# Antibody swaps against a Streptomyces glutaredoxin domain-containing protein

The target is a glutaredoxin domain-containing protein from Streptomyces.

Target sequence: MPAPVRPDPAKVQMYWRPGCPYCAMLRRQLRRTGLSYEPVDIWKDQSGAAYVRSVNNGNETVPTVAVAGHPLTNPSARQVLEAVQRHAPHLLPETAPADAARRWRPRWPWRRTR

Starting antibody Fv, numbered sequentially along each chain: VH: QVQLQESGPGLVKPSETLSLTCTVSGGSIDIDDYGFGWIRQPPGKGLEWIGSILGIGFALYNPSLKSRVTISVDTSKNQFSLKMNSMTAADTAVYYCARLLSEEDTETGRLRFYGLGYWGQGTLVTVSS VL: QSALTQPPSVSGAPGQRVAISCTGSSANIGAGYSVHWYQQLPRTAPKLLIYGNSNRPSGVPDRFSGSQSGTSASLVITGLQPEDEADYFCQSRDGSIAGWVFGTGTKVTVL

Predicted complex (target, then binder):
């Protein structure tokens, strides 16, 4: 059996699986905050699955989020951001310059208003 | 065109709570997709970030002020607000509300927030006994 | 320091080039956070002039340009005009405070 992967202390990593409704909800909410994170599909990454079991008493409970190596089991997006603020404040939502304008699209709140 | 307008008292007594509201007109606040900030400028001085609030209602505060500041959003009234407790003469300033520019990644839908693209006119708050 | 350092003032004659420095640290500009610039005309609110180090919002003339290198950024105004007389502030994110920092401000005087 592969050893549990050590989460990257420089990242937010979201352990998830296909078909997980709580994972989909968390991903949607985190997308709106602008937080950058690395998704880890535990059905494809056996070391990732082992990590999830190691922090969840043997259970493959997802979503599990590692914030700079600090695990959160089934967190809300607010709990993820609070952990980022505590443990890795340099990862709080920020934008680098868009180097590829063709990939990024401006958001204007008034476009959604009539 | 979208406009931001600060409203609230121009005079606050020492130790009292400042309460300011920013009203958005010409557009509406999206409950899922907003970034707002409060900034102040003491007379003749530079800009100081007070705090910001992002989608899902997550607020970040200037550490020097965080113990006495609360920022909130009321999307049904198209407003966001600042409360600052325990005002002193050092808090006399022009207070601005502002909205972040944002972009969306066309592949993932992740938002990126940029600088303060829209500013209110500012409101002077004087703290005086 | 929780502020980005700018010269207090710069000046130039109409048509000249002026540059405004914005000096940060490894906690902000040096960590890869973008620099934004604001123009503040007398007794008015700041206006976004440059975002994401070098991008101009619609309506900002191309004589304004921004750049970033290392822990510093620069705003350049070419073809200086009388209406450019204002205060200019840079702004970035700072990881050490988990928040935003503004520059100390630069007054541009047109001679």
């Amino acid at each position: 059996m592969p050893a549990p992967v050590r989460p990257d202390p420089a990242k937010v990593q979201m352990y998830w699986r296909p078909g997980c409704p709580y994972c989909a909800m968390l991903r949607r909410q985190l997308r709106r905050t602008g937080l950058s994170y690395e998704p880890v599909d535990i059905w494809k990454d056996q070391s990732g699955a082992a990590y999830v079991r190691s922090v969840n008493n043997g259970n493959e409970t997802v979503p599990t989020v590692a914030v700079a190596g600090h695990p959160l089991t089934n967190p809300s997006a607010r709990q993820v951001l609070e952990a980022v603020q505590r443990h890795a404040p340099h990862l709080l939502p920020e934008t680098a310059p868009a180097d590829a304008a063709r990939r990024w699209r401006p958001r204007w709140p008034w476009r959604r208003t009539r | 065109q979208v406009q931001l307008q600060e409203s609230g008292p121009g005079l606050v007594k020492p130790s009292e709570t400042l309460s300011l509201t920013c009203t958005v007109s010409g557009g509406s606040i999206d409950i899922d997709d907003y970034g707002f900030g409060w900034i102040r400028q003491p007379p003749g001085k530079g800009l100081e970030w007070i705090g910001s609030i992002l989608g899902i209602g997550f607020a970040l505060y200037n550490p020097s002020l965080k113990s006495r500041v609360t920022i909130s959003v009321d999307t049904s009234k198209n407003q966001f607000s600042l409360k600052m407790n325990s005002m002193t003469a050092a808090d006399t300033a022009v207070y601005y509300c502002a909205r972040l520019l944002s972009e969306e990644d066309t592949e993932t839908g992740r938002l990126r927030f940029y600088g303060l693209g829209y500013w209110g006119q500012g409101t002077l708050v004087t703290v005086s006994s | 320091q929780s502020a980005l350092t700018q010269p207090p003032s710069v000046s130039g004659a109409p048509g000249q080039r002026v540059a405004i420095s914005c000096t940060g640290s490894s906690a902000n500009i040096g960590a890869g956070y973008s620099v934004h610039w604001y123009q503040q005309l007398p007794r008015t609110a700041p206006k976004l002039l440059i975002y994401g180090n070098s991008n101009r919002p619609s309506g900002v003339p191309d004589r304004f340009s921004g750049s970033q290198s290392g822990t510093s950024a620069s705003l350049v105004i070419t073809g200086l005009q009388p209406e450019d007389e204002a205060d200019y502030f840079c702004q970035s994110r700072d990881g050490s405070i988990a928040g935003w920092v503004f520059g100390t401000g630069t007054k541009v005087t047109v001679l």

All structures and binding changes here are computed predictions, not experimental observations.

## Heavy-chain Y34E

Heavy-chain Y34E is predicted to stabilize the complex. The CDR-H1 tyrosine has no lasting contact with the target, whereas glutamate forms a salt bridge with target R107. Neighboring heavy-chain D33 also gains a salt bridge with target R32, although heavy-chain E104 loses its own with R107. Another negative charge probably suits this arginine-rich patch. The variant becomes the parent sequence.

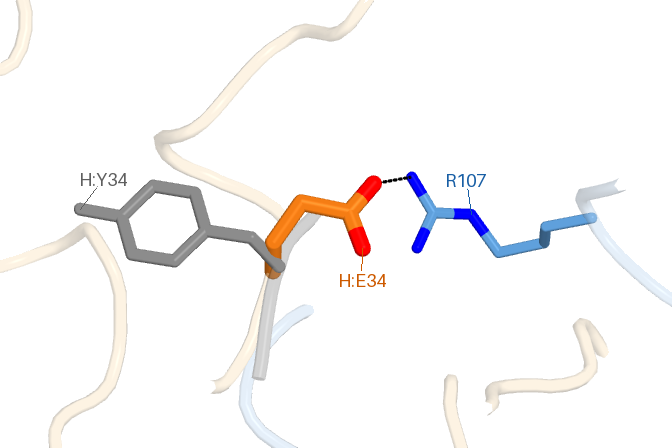
Heavy-chain Y34E beside target R107, with the old side chain in gray, the new one in orange and the target in blue. Only one of the repeated predictions is pictured each time, with dashes for its possible hydrogen bonds; the discussion ignores those that don't recur across predictions.

## Heavy-chain F58K

With heavy-chain F58K, predicted binding is much weaker. In the parent sequence, this CDR-H2 phenylalanine lies against target L81, E82, Q85 and L92. The lysine variant cannot be placed reliably, so its contacts are unknown. A reasonable inference is that the patch needs a broad nonpolar surface, which a flexible, charged side chain cannot supply even with E82 nearby. F58 stays.

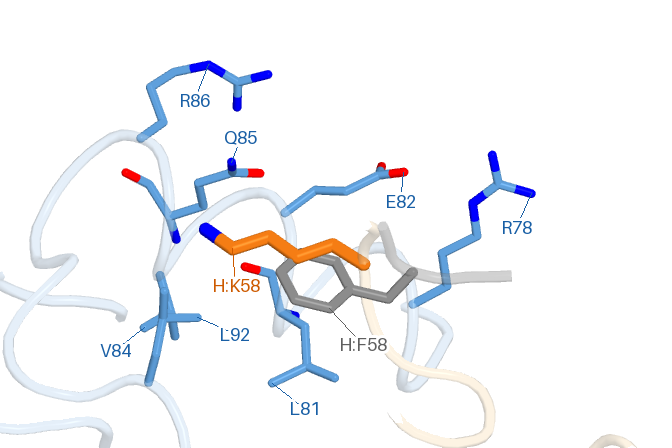
Heavy-chain F58K laid onto the parent's pose, near target L81, E82, Q85 and L92.

## Heavy-chain L60I/Y114L

The heavy-chain pair L60I/Y114L is expected to enhance affinity. In CDR-H2, L60 rests against target Q85 and L92, while I60 meets target E94 instead. In CDR-H3, Y114 only grazes target T95 and A96, and the smaller leucine makes no persistent contact.

The binding pose also shifts, so the benefit may come from how the antibody sits as a whole. Neither swap can take the credit alone, and both enter the parent sequence.

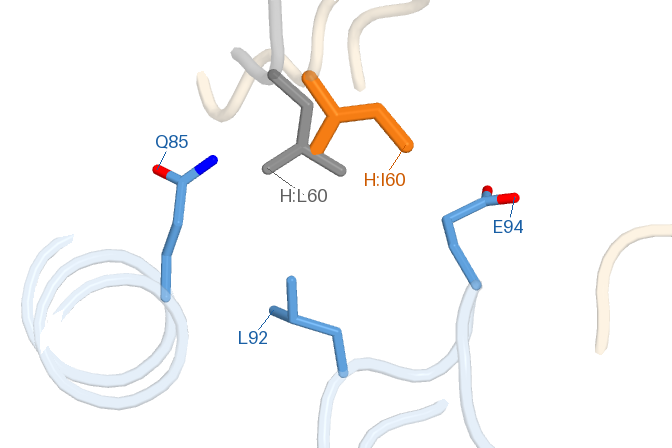
Heavy-chain L60I with target Q85, L92 and E94.

## Heavy-chain E104D/L114W and light-chain S58F/R93H

Predicted affinity falls when heavy-chain E104D/L114W is combined with light-chain S58F/R93H. In CDR-H3, E104 forms salt bridges with target R32 and R105. The shorter aspartate keeps the backbone hydrogen bond to R105 but loses those bridges. In CDR-L3, histidine gives up the salt bridge between light-chain R93 and target E94, instead bonding to the E94 backbone and touching T95.

The added bulk contributes little contact: heavy-chain W114 skims target A98, and light-chain F58 skims target T113 and R114. Lost charge pairing is a plausible cause, though no swap is isolated. The parent sequence is kept.

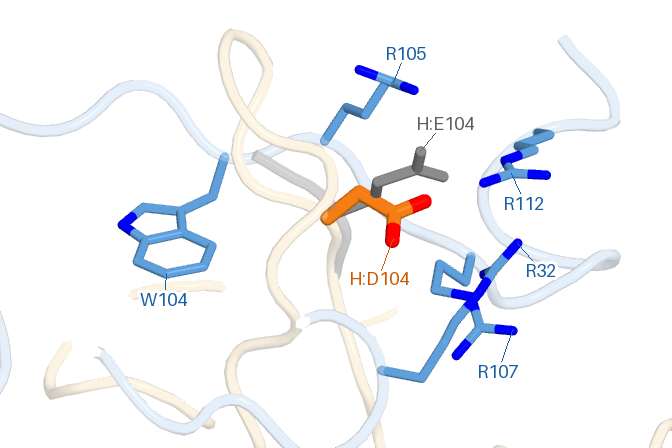
Heavy-chain E104D among target R32, W104, R105 and R107.

## Heavy-chain L114F

On its own, heavy-chain L114F is predicted to destabilize the complex. Leucine has no regular target contact, and phenylalanine only brushes target T95. Elsewhere, heavy-chain L54 loses contact with target T33, and heavy-chain R110 loses its hydrogen bond to the backbone of target G34.

The ring may disturb its surroundings while offering little in return. That would fit the tyrosine and tryptophan results here, although those involve other swaps too. Leucine remains.

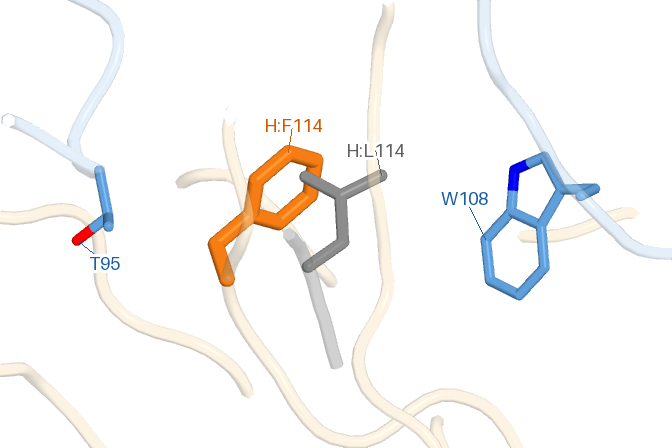
Heavy-chain L114F with target T95 and W108.

## Heavy-chain D33R/L54S/L114N and light-chain Y33M

Heavy-chain D33R/L54S/L114N with light-chain Y33M is expected to reduce affinity sharply. Heavy-chain D33 pairs with target R32, whereas arginine puts a positive charge close to both R32 and R107. Heavy-chain S54 loses the leucine's contact with target T33, and N114, like L114, has no stable partner. Light-chain M33 touches target H90, T95 and A96 but lacks the tyrosine's hydrogen bond to the T95 backbone.

The backbone bond between heavy-chain L111 and target R31 also disappears. Turning a salt bridge into repulsion is the likeliest problem, but the effects cannot be separated. None of these swaps is retained.

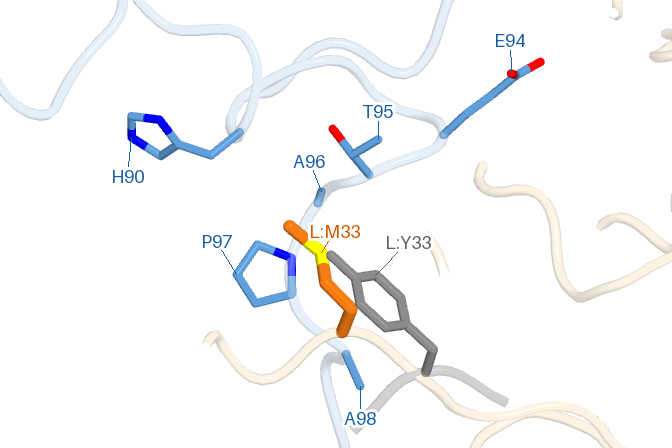
Light-chain Y33M near target H90, T95, A96 and P97.

## Heavy-chain D30S/L111R and light-chain Y33L/A98L

Predicted binding is stronger for heavy-chain D30S/L111R together with light-chain Y33L/A98L. In CDR-L3, A98 hardly reaches target E94 and T95, while leucine makes a nonpolar contact with target P89. In CDR-L1, L33 keeps contact with target T95 but loses the tyrosine's hydrogen bond and its contacts with A96 and P97. Heavy-chain position 30 has no consistent contact either way.

Heavy-chain R111 preserves the leucine's backbone bond to target R31 and its packing against R32 and R107, despite bringing like charges together. Heavy-chain F113 newly meets target T33, and heavy-chain T106 meets target W104. The added packing may outweigh the electrostatic cost, but the contacts explain the result only partly. All four swaps join the parent sequence.

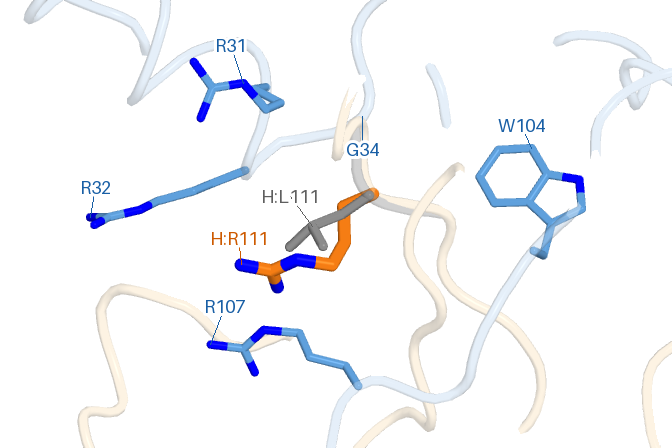
Heavy-chain L111R with target R31, R32 and R107.

## Heavy-chain T106I

Heavy-chain T106I leaves predicted affinity about the same. Both side chains sit against target R103, W104 and R105, and both residues make a backbone-to-backbone hydrogen bond with R103. Isoleucine lacks the hydroxyl for threonine's additional bond to that backbone. This suggests the hydroxyl is dispensable when a similarly branched side chain preserves the packing. The parent sequence keeps threonine.

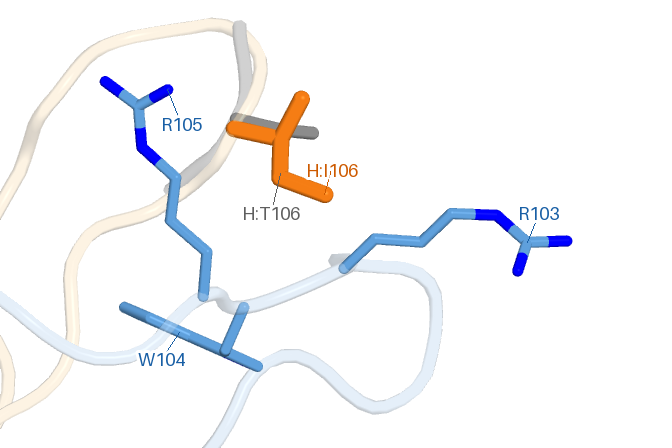
Heavy-chain T106I alongside target R103, W104 and R105.

## Heavy-chain G35I/I60L

Predicted affinity drops steeply with heavy-chain G35I/I60L. In CDR-H1, G35 has no regular target contact, while isoleucine reaches target E94. Position 60 touches E94 as either isoleucine or leucine.

Meanwhile, heavy-chain E107 loses its salt bridge with target R102, and heavy-chain T106 separates from target W104. Bulk in place of glycine may displace CDR-H3, though this pair alone cannot show which swap is responsible. The parent sequence is unchanged.

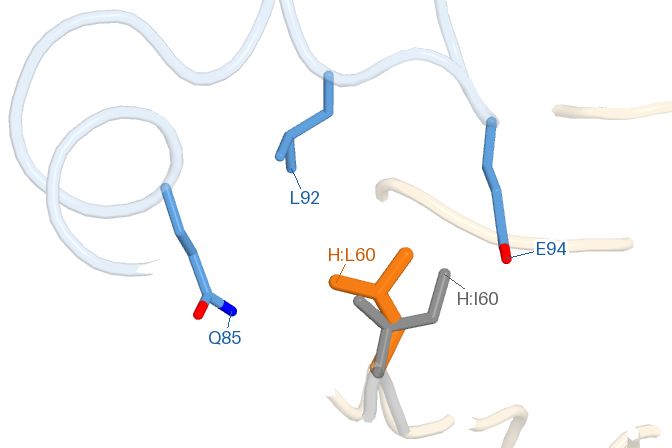
Heavy-chain I60L near target Q85, L92 and E94.

## Heavy-chain E34N/I56N/R110Y and light-chain L98H

Combining heavy-chain E34N/I56N/R110Y with light-chain L98H is predicted to destabilize the complex severely. No trustworthy pose emerges, so only the old contacts can be described. Heavy-chain E34 pairs with target R107, I56 rests against target A77 and R78, and R110 bonds to the backbone of target G34 while touching S36. Light-chain L98 covers target P89.

The swaps remove charges and make nonpolar contacts more polar, plausibly weakening several parts of the interface at once. The variant is dropped.

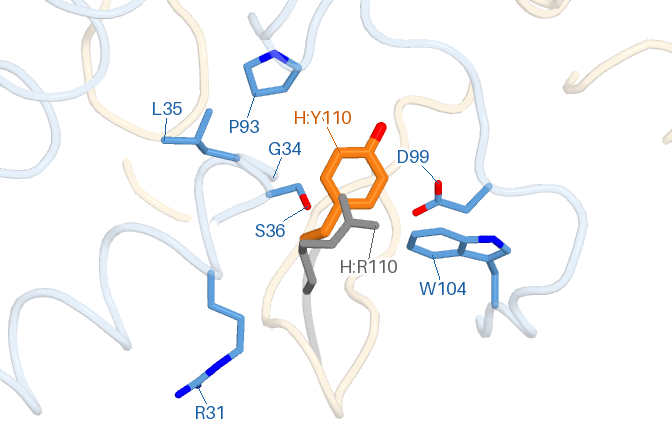
Heavy-chain R110Y laid onto the parent's pose, near target R31, G34, L35 and S36.

## Heavy-chain I60T and light-chain D94S

For heavy-chain I60T with light-chain D94S, predicted binding is far weaker. Heavy-chain I60 lies against target E94, but the smaller, polar threonine only grazes Q85. Light-chain D94 has a marginal contact with target T95, which serine loses.

The pose shifts, and salt bridges break between heavy-chain D33 and target R107 and between heavy-chain E107 and target R102, with the latter antibody residue pairing with target R103 instead. Position 60 may need a larger aliphatic side chain, though the light-chain swap could also contribute. Neither is kept.

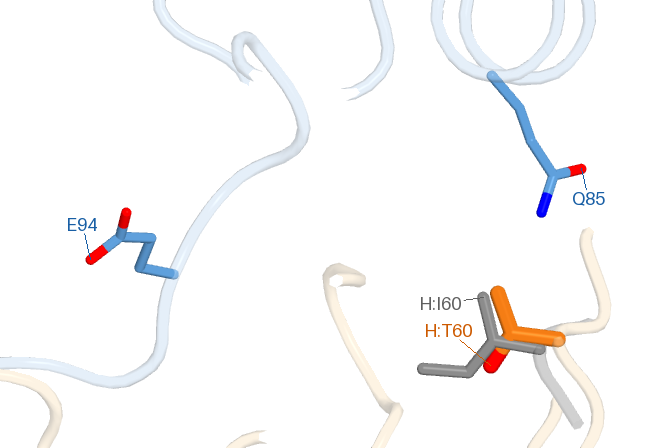
Heavy-chain I60T with target Q85 and E94.

## Heavy-chain L54Q/I60L

Heavy-chain L54Q/I60L is expected to have little effect on affinity. Glutamine maintains the leucine's contact with target T33, and L60 maintains the isoleucine's contact with target E94. Heavy-chain S102 gains a hydrogen bond to target R107, while heavy-chain F113 loses touch with T33.

Unless the effects cancel, both positions tolerate these similarly sized replacements, which casts suspicion on G35I in the earlier pair. The parent sequence stays as it is.

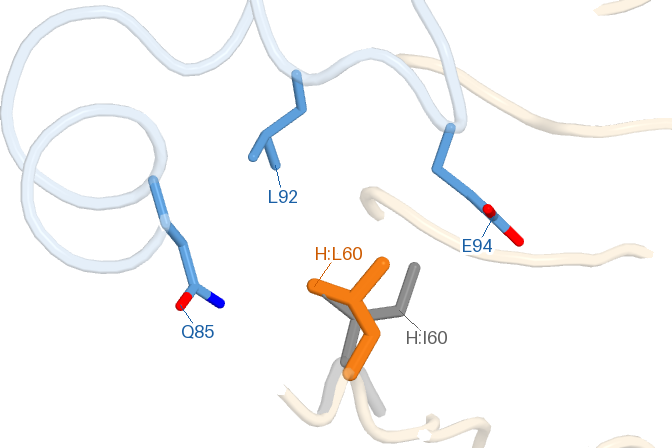
Heavy-chain I60L beside target Q85, L92 and E94.

## Heavy-chain G35I

Heavy-chain G35I alone is expected to reduce affinity greatly. Isoleucine again reaches target E94, which glycine does not, and heavy-chain S52 gains a hydrogen bond to the same residue. However, heavy-chain D105 and E107 both lose their salt bridges with target R102, and heavy-chain T106 leaves target W104.

This swap is therefore enough to account for the G35I/I60L result. Glycine probably leaves room that CDR-H3 needs to sit properly, and it is retained.

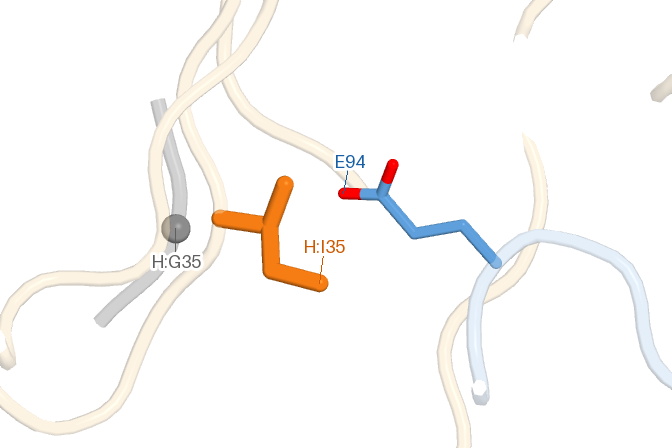
Heavy-chain G35I next to target E94.

## Heavy-chain S102F/R112T and light-chain A31V/G95Y

Predicted affinity falls markedly with heavy-chain S102F/R112T plus light-chain A31V/G95Y. In the parent sequence, heavy-chain S102 shares a backbone hydrogen bond with target R107, and heavy-chain R112 lies against target W104. Light-chain A31 and G95 just brush target P97 and T95, respectively.

The variant's placement is too uncertain to give new contacts. Larger residues at the small positions may crowd the interface, and threonine cannot match arginine's reach along a tryptophan ring, but both ideas are conjecture. These swaps are not carried forward.

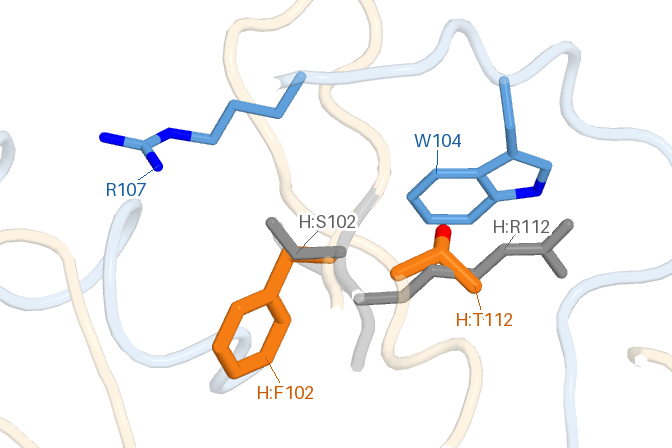
Heavy-chain S102F/R112T laid onto the parent's pose, with target W104 and R107.

## The resulting design and what the target favors

The best design carries heavy-chain D30S/Y34E/L60I/L111R/Y114L and light-chain Y33L/A98L. Its predicted binding is much stronger than that of the starting antibody, and its interface is modelled with confidence.

Final sequence: VH: QVQLQESGPGLVKPSETLSLTCTVSGGSISIDDEGFGWIRQPPGKGLEWIGSILGIGFAIYNPSLKSRVTISVDTSKNQFSLKMNSMTAADTAVYYCARLLSEEDTETGRRRFLGLGYWGQGTLVTVSS VL: QSALTQPPSVSGAPGQRVAISCTGSSANIGAGLSVHWYQQLPRTAPKLLIYGNSNRPSGVPDRFSGSQSGTSASLVITGLQPEDEADYFCQSRDGSILGWVFGTGTKVTVL

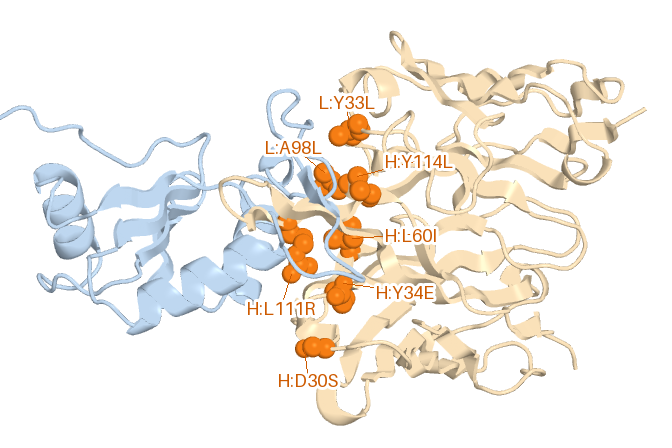
The whole final complex, with the target in pale blue, the antibody in pale orange and side chains that differ from the start as orange spheres.

The predictions favor acidic side chains facing the target's arginines. Heavy-chain D33, E34 and E104 serve the target R32/R107 patch, with E34 supported by a single swap, while heavy-chain D105 and E107 pair with target R102. Heavy-chain S102, E104 and T106 also bond backbone to backbone along target R103 to R107. Heavy-chain R111 is accommodated near this positive patch, but is never shown to help by itself.

Elsewhere, the modelled interface favors an aromatic heavy-chain F58 against target L81, E82, Q85 and L92, and isoleucine or leucine at heavy-chain 60. Light-chain R93 supplies a positive partner for target E94, and light-chain L98 a nonpolar one for target P89, though neither is tested alone. Heavy-chain 106 accepts threonine or isoleucine.

The clearest things to avoid are lysine at heavy-chain 58, a bulky replacement for heavy-chain G35 and an aromatic ring at heavy-chain 114. Combined swaps also argue, less directly, against reversing, removing or shortening the acidic side chains that reach the arginines. Above all, the predictions favor keeping CDR-H3 seated on the target, since a new local contact can come at the cost of that fit.